The target is the NodB homology domain of PgdA, a peptidoglycan N-acetylglucosamine deacetylase from Listeria monocytogenes serotype 1/2a. The site is a largely helical surface with neighbouring loops, and the binder is a 122-residue nanobody. Every structure and every effect on binding described here comes from computation, with nothing measured in an experiment.

Target sequence: KRIALTFDDGPSSSVTPGVLDTLKRHNVKATFFVLGSSVIQNPGLVKRELEEGHQVGSHSWDHPQLTKQSTQEVYNQILKTQKAVFDQTGYFPTTMRPPYGAVNKQVAEEIGLPIIQWSVDTEDWKYRNAGIVTKKVLAGATDGAIVLMHDIHKTTAASLDTTLTKLKSQGYEFV

Starting nanobody: EVQLLESGGGEVQPGGSLRLSCAASGFDISEALSSWYRQAPGKQREWVSVINSSGRINYAESVKGRFTISRDNAKNTLYLQMSSLRAEDTAVYYCTSLVELDGNSDDYALYWGQGTLVTVKP

Here is the predicted structure of the unmutated complex.
Amino acid sequence: KRIALTFDDGPSSSVTPGVLDTLKRHNVKATFFVLGSSVIQNPGLVKRELEEGHQVGSHSWDHPQLTKQSTQEVYNQILKTQKAVFDQTGYFPTTMRPPYGAVNKQVAEEIGLPIIQWSVDTEDWKYRNAGIVTKKVLAGATDGAIVLMHDIHKTTAASLDTTLTKLKSQGYEFV
Amino acid sequence: EVQLLESGGGEVQPGGSLRLSCAASGFDISEALSSWYRQAPGKQREWVSVINSSGRINYAESVKGRFTISRDNAKNTLYLQMSSLRAEDTAVYYCTSLVELDGNSDDYALYWGQGTLVTVKP
């Protein structure tokens, strides 16, 4: 069984290092959909994500609802973030997750990258509770699940050790 | 007035080569992050290659080893040398440049060319 753990809105200097430390202890790889503004404000963290074997995609520059933006604003949101990651790391992100998951046909064409949504929403941003995050991940876990979390909440980081332990005991591989 | 003007497209046999050019005016290409994208009929536009102001380069996996991006700062021109062309490389190729605006280090302008068609005969 395979599961993908994904983290939006980072990097965060106060939270992302702890997420990375825990993933490393468990020898688990994940995907980070980063905000370009956060990449600039927290240099070095995306490079660490890549060096430790994780995938990195774009989550726009500063998290607007892209379906409410002009074509030029969408282009800027995508390219500025790609540039920020590329300049720091040499990696040019080729996937993206739209803020709020909001996309239509026009915006998808303007983005011009594969769009990655999710199948399990932990609502970690809403509940801010490590036990609830773990419970929601486990309840939604199935072969091929894509889990949405945010590496800007300490409660998400706190949930991760238990979540990884329980997923491993259930025979999941992390992709 | 800013312009990006692609040229060099055409028809070629499988295994052939083409060199695409993108002439920039109105800004200094040496200071930009510049890319090539392509779009085949009925397909989503896809990134091909990128070069930034420091000269750092990367490529999509589908073109690595076959395509080479470069620029000539004296001519203000971006290039894409394509070799070992295949039928799946048939597309309209676009150049782009992302340029930092004076006075605001986080303000950028994005420019697109009109595209040049590359057709690789089956």

Residues are numbered sequentially along each chain, without an antibody scheme. At the start, the binder's CDR2 sits around target F86, D87 and F92, CDR1 reaches K83, and CDR3 lies along Y75, L79, K80 and K83. Each candidate is made from, and compared with, the baseline, meaning the best design so far.

## Candidate 1

Could you tell me whether N52→Y + R56→M + L110→Y improves affinity? No, predicted affinity drops sharply.

In the baseline, binder N52 hydrogen-bonds to target D87, binder R56 bonds to the target backbone at F86 and D87, and binder L110 rests on target Y75 and L79. The variant cannot be placed reliably, so its contacts are unknown, and this candidate alone cannot apportion blame.

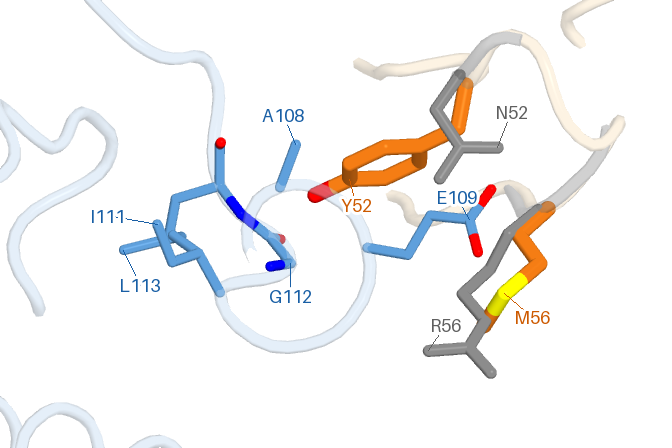
N52→Y and R56→M, with the old binder laid onto the new pose, old side chains in gray, new ones in orange, and target A108, E109, I111, G112 and L113 in blue. Here and below, any dashes link polar atoms that lie close in one sampled model; the text counts only contacts that most of the models share.

## Candidate 2

What happens to binding if we go with A109→Y? It is predicted to improve.

This CDR3 alanine has no steady contact, whereas tyrosine reaches target Q72. Binder Y108 also gains a backbone hydrogen bond to target N76, although binder L98 loses touch with target K80 and K83. The ring plausibly extends the interface along the helix. A109→Y joins the baseline.

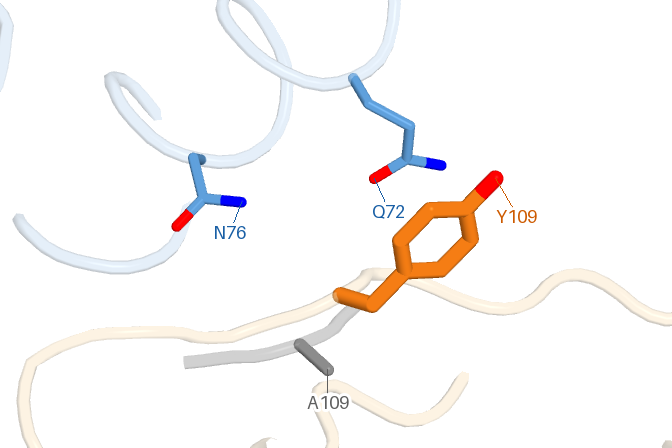
A109→Y with target Q72 and N76.

## Candidate 3

Does L33→Y + S35→T + R56→N make this a better binder? No, the prediction is for a far worse one.

In the baseline's CDR1, L33 lies against target K83 and F86, while S35 has no lasting contact. Binder R56 holds the target backbone nearby. No dependable arrangement emerges for the variant. A tyrosine might crowd the helix, but its effect is not isolated.

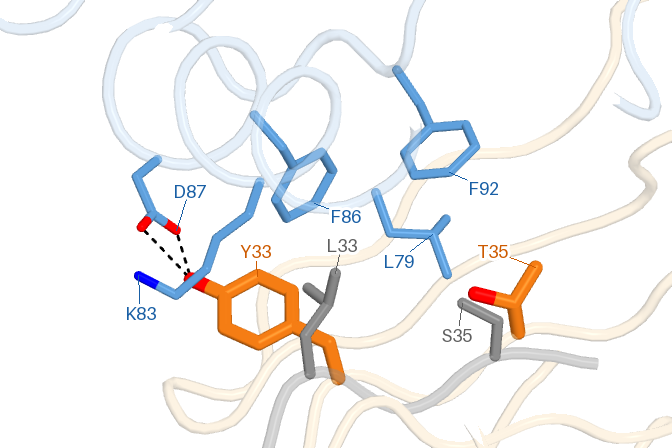
L33→Y and S35→T with target L79, K83, F86, D87 and F92.

## Candidate 4

What is R56→S + N58→Y + Y108→N likely to do to binding? It is expected to diminish it.

Binder S56 keeps contact with target F86 but lacks arginine's hydrogen bonds. Binder Y58 trades a bond to the target G90 backbone for contact with Y91 and F92. In CDR3, N108 only grazes target N76 and K80, where Y108 has a backbone bond and close contact, respectively. Binder D106 swaps its backbone bond to target K80 for a salt bridge. Together, the losses seem to outweigh the gains.

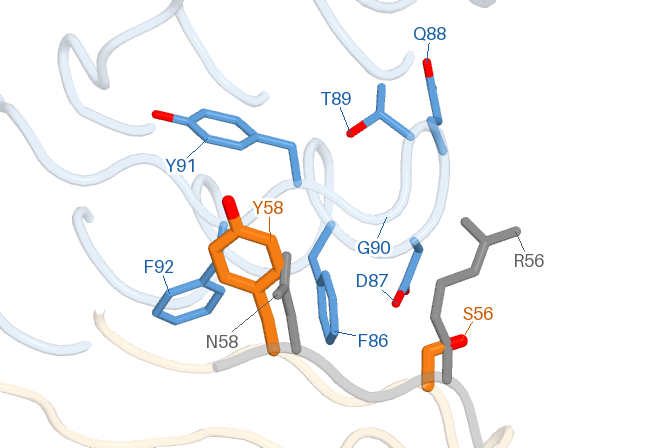
N58→Y and R56→S with the target stretch from F86 to F92.

## Candidate 5

How would you summarise the binding consequence of N52→Y alone? Greatly reduced predicted binding.

Binder N52 nestles against target F86 while hydrogen-bonding to D87. With tyrosine, the complex cannot be modelled with confidence. The large ring probably cannot reproduce the compact amide's fit, and this substitution could by itself account for the first candidate's decline.

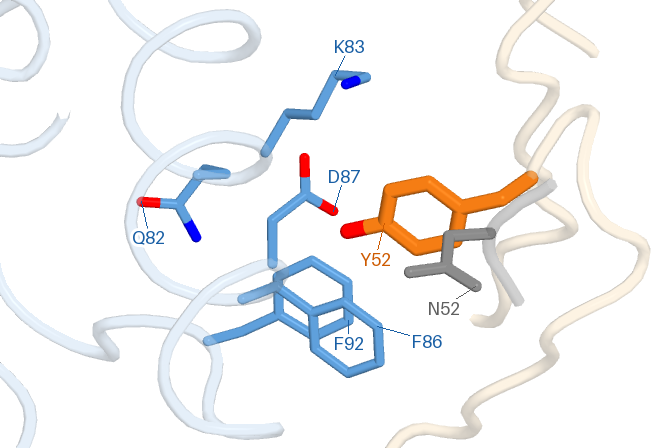
N52→Y with target Q82, K83, F86, D87 and F92.

## Candidate 6

Would you tell me whether L110→Y alone improves affinity? No, computed affinity falls steeply.

In the baseline, binder L110 covers target Y75 and L79, and its backbone bonds to Q72. Tyrosine keeps only L79. Contacts shift elsewhere too: binder R56 moves a hydrogen bond from the backbone of target F86 to that of Q88, and binder D106 loses its bond to target K80. The longer, polar-tipped ring may unseat the nanobody.

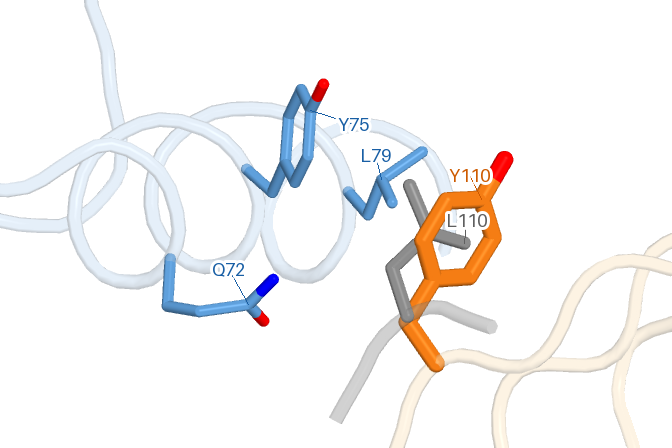
L110→Y with target Q72, Y75 and L79.

## Candidate 7

What happens to binding with L110→W? It gets weaker in the model.

Tryptophan retains leucine's contacts with target Y75 and L79 but loses the backbone bond to Q72. Binder framework residues W112 and W47 also part from target Y75 and T94, respectively. New hydrogen bonds, including one from binder Y109 to target Q72, apparently do not compensate. Hydrophobic character seems insufficient here without a matching shape.

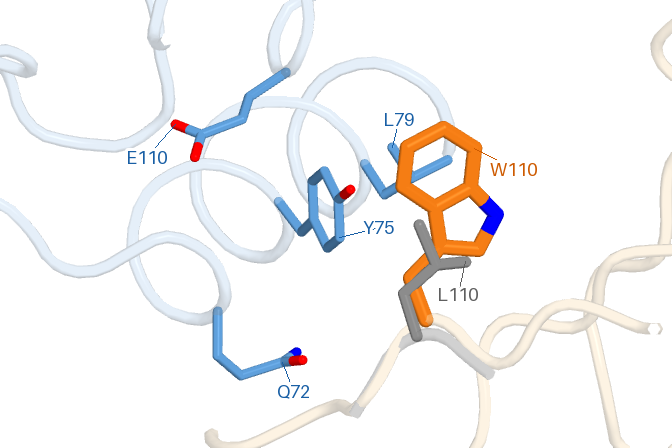
L110→W with target Q72, Y75, L79 and E110.

## Candidate 8

Does I57→T + N104→D + L110→N make a better binder? No, a worse one, by prediction.

Before and after, binder position 57 only brushes target F86, and position 104 has no stable contact. Binder N110 keeps target L79 but gives up Y75 and the backbone bond to Q72. A polar amide on this hydrophobic patch is the likeliest cause, though it is not tested alone.

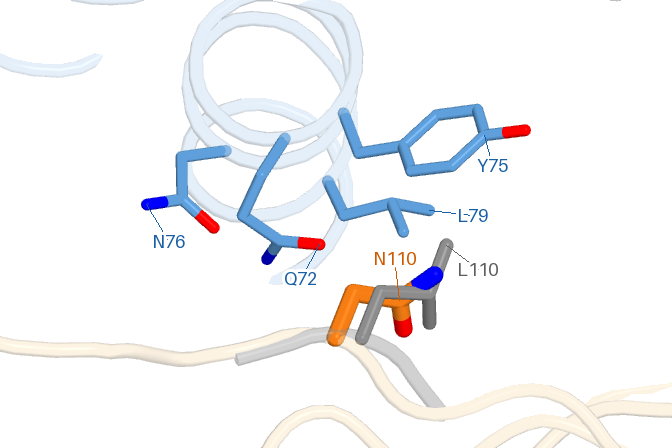
L110→N with target Q72, Y75, N76 and L79.

## Candidate 9

What is N52→M likely to do to binding? The expectation is a severe loss.

Methionine could in principle suit target F86, but it cannot replace asparagine's hydrogen bond to D87. The variant yields no trustworthy placement. Since tyrosine also fares badly, this position appears to need both small size and a well-placed hydrogen-bond donor.

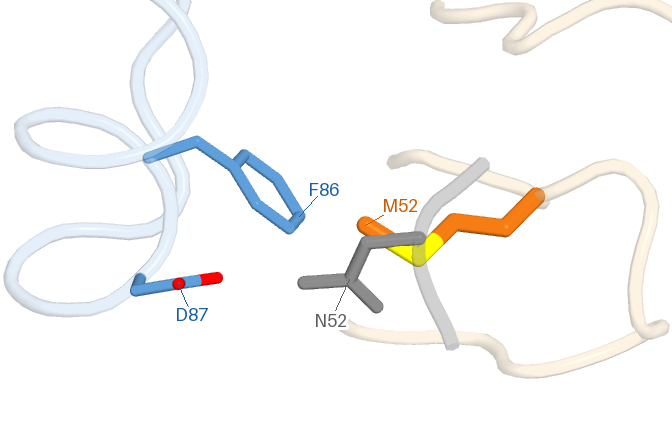
N52→M with target F86 and D87.

## Candidate 10

In brief, what is the binding consequence of Y109→T? Reduced binding, as modelled.

Threonine merely skims target Q72 and N76, whereas tyrosine leans on Q72. Binder L110 loses its backbone bond to that glutamine, and binder W112 loses target Y75. This suggests that the ring's reach also helps to seat its neighbours.

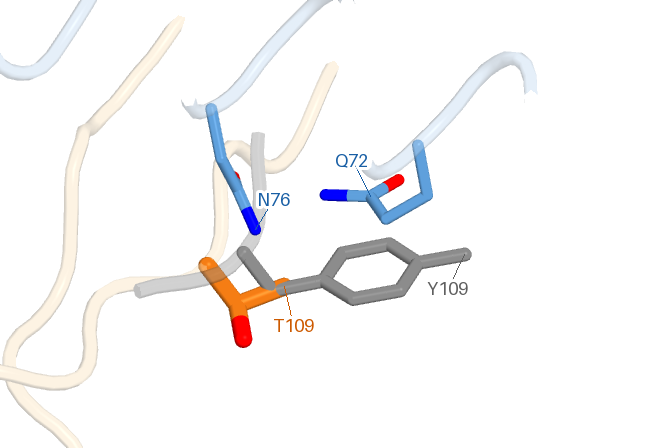
Y109→T with target Q72 and N76.

## Candidate 11

May I ask whether E100→R + D102→S + Y109→E improves affinity? No, predicted affinity probably drops.

Binder positions 100 and 102 make no steady contact in either form. The new glutamate still meets target Q72, but binder D106 and Y108 both lose their hold on target K80, while binder R45 gains bonds to the target backbone. The altered charges may rearrange CDR3, though no single substitution can be blamed.

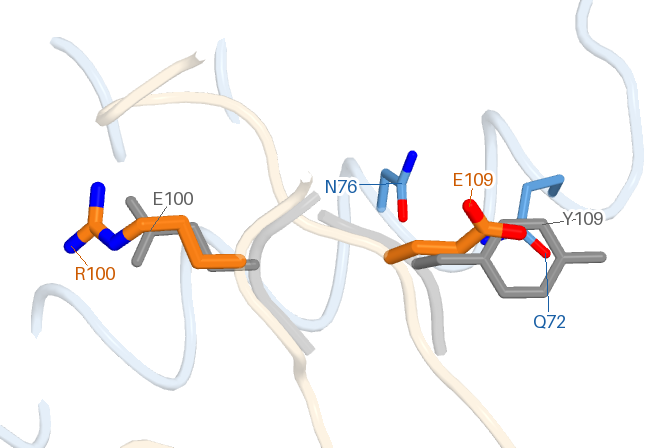
Y109→E and E100→R with target Q72 and N76.

## Candidate 12

What happens to binding if we take L98→F? It improves greatly in the prediction.

In the baseline, this CDR3 leucine contacts only target L79. Phenylalanine keeps L79 and adds N76 and K80, spanning adjacent turns of the helix. Its broad, flat ring probably fills space that leucine leaves open, perhaps against the hydrocarbon stem of the lysine. L98→F joins A109→Y in the baseline.

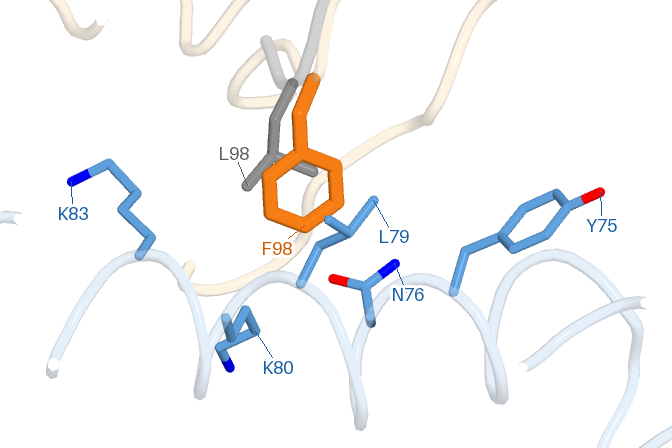
L98→F with target Y75, N76, L79, K80 and K83.

## Candidate 13

Does R56→N make this a better binder? No, it is predicted to be about the same.

Asparagine stays against target F86 but drops arginine's bonds to the target backbone and its contact with G90. Binder Q44 gains a bond to the backbone of target L113. The arginine's bonds may be worth little, as often happens when water competes for them, or the new bond may offset their loss. The baseline keeps R56.

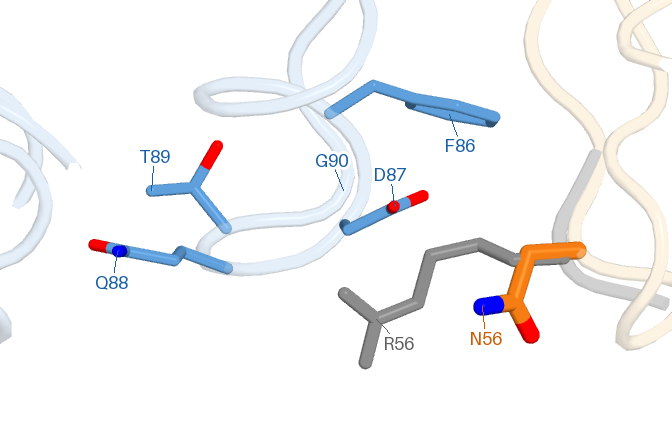
R56→N with target F86, D87, Q88, T89 and G90.

## Candidate 14

What is R56→I + I57→T + N58→G likely to do to binding? It is expected to enhance it slightly.

Binder I56 lies against target F86, while T57, like the isoleucine before it, and G58 make only glancing contact there. The hydrogen bonds from binder R56 and N58 to the target backbone disappear, as does the contact of binder L33 with F86. These losses do not explain the small gain. All three substitutions enter the baseline together.

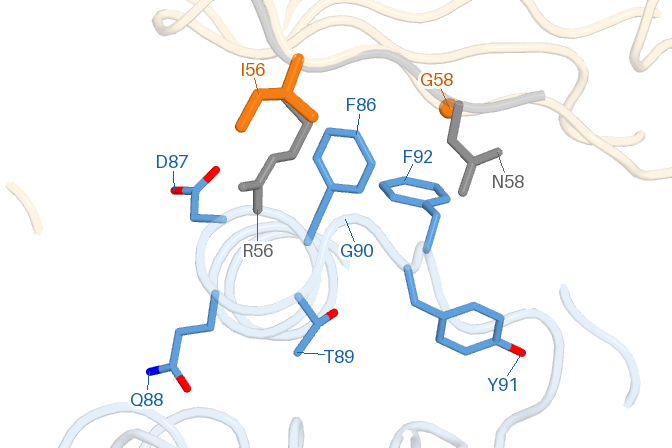
R56→I and N58→G with the target stretch from F86 to F92.

## Candidate 15

How would you sum up the effect of V50→F? Much reduced binding is predicted.

Binder V50, in CDR2, sits against the rings of target F86 and F92. With phenylalanine, no reliable complex is found. Valine presumably fills the available space already, leaving little room for another ring, and it stays.

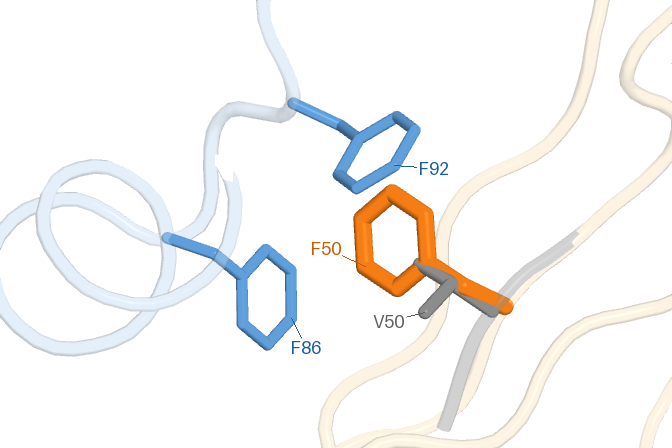
V50→F with target F86 and F92.

## The resulting design

Candidate 14 is the best overall, with predicted binding far better than at the start. It carries R56→I + I57→T + N58→G + L98→F + A109→Y.

Final sequence: EVQLLESGGGEVQPGGSLRLSCAASGFDISEALSSWYRQAPGKQREWVSVINSSGITGYAESVKGRFTISRDNAKNTLYLQMSSLRAEDTAVYYCTSFVELDGNSDDYYLYWGQGTLVTVKP

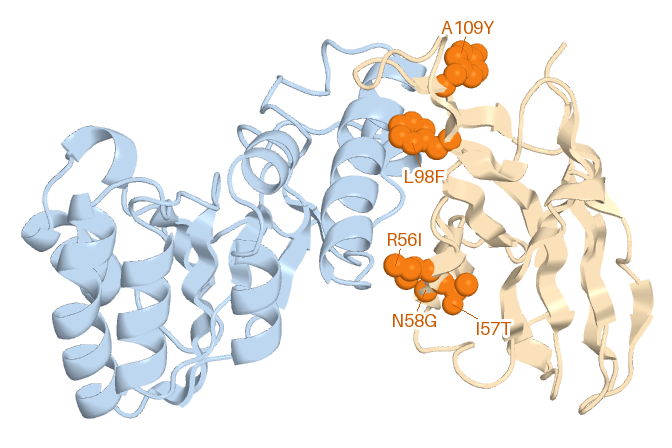
The whole final complex, with the target in pale blue, the binder in pale orange and the side chains that differ from the start as orange spheres.

## What does this target want from a binder?

Along the target helix, the predictions favor aromatic rings at particular CDR3 positions: F98 against target N76, L79 and K80, and Y109 against target Q72. Each helps as a single substitution, F98 the more. Binder D106, Y108 and L110 add backbone hydrogen bonds to target K80, N76 and Q72, respectively. At binder position 110, leucine is favored over target Y75 and L79, since tyrosine and tryptophan both lower predicted binding, as does a combination containing asparagine.

Around target F86, D87 and F92, the predictions favor compact side chains: a small hydrophobic one at binder position 50 and a short hydrogen-bond donor at 52. Binder L33, W47 and W112 complete the interface on target K83, F92 and Y75. Binder position 56 is more permissive, and its hydrogen bonds appear dispensable.

The changes to avoid, on these predictions, are added bulk at binder positions 50, 52 and 110 and removal of the ring at 109. Larger side chains seem to pay where they reach more of the helix without disturbing the close fits already present.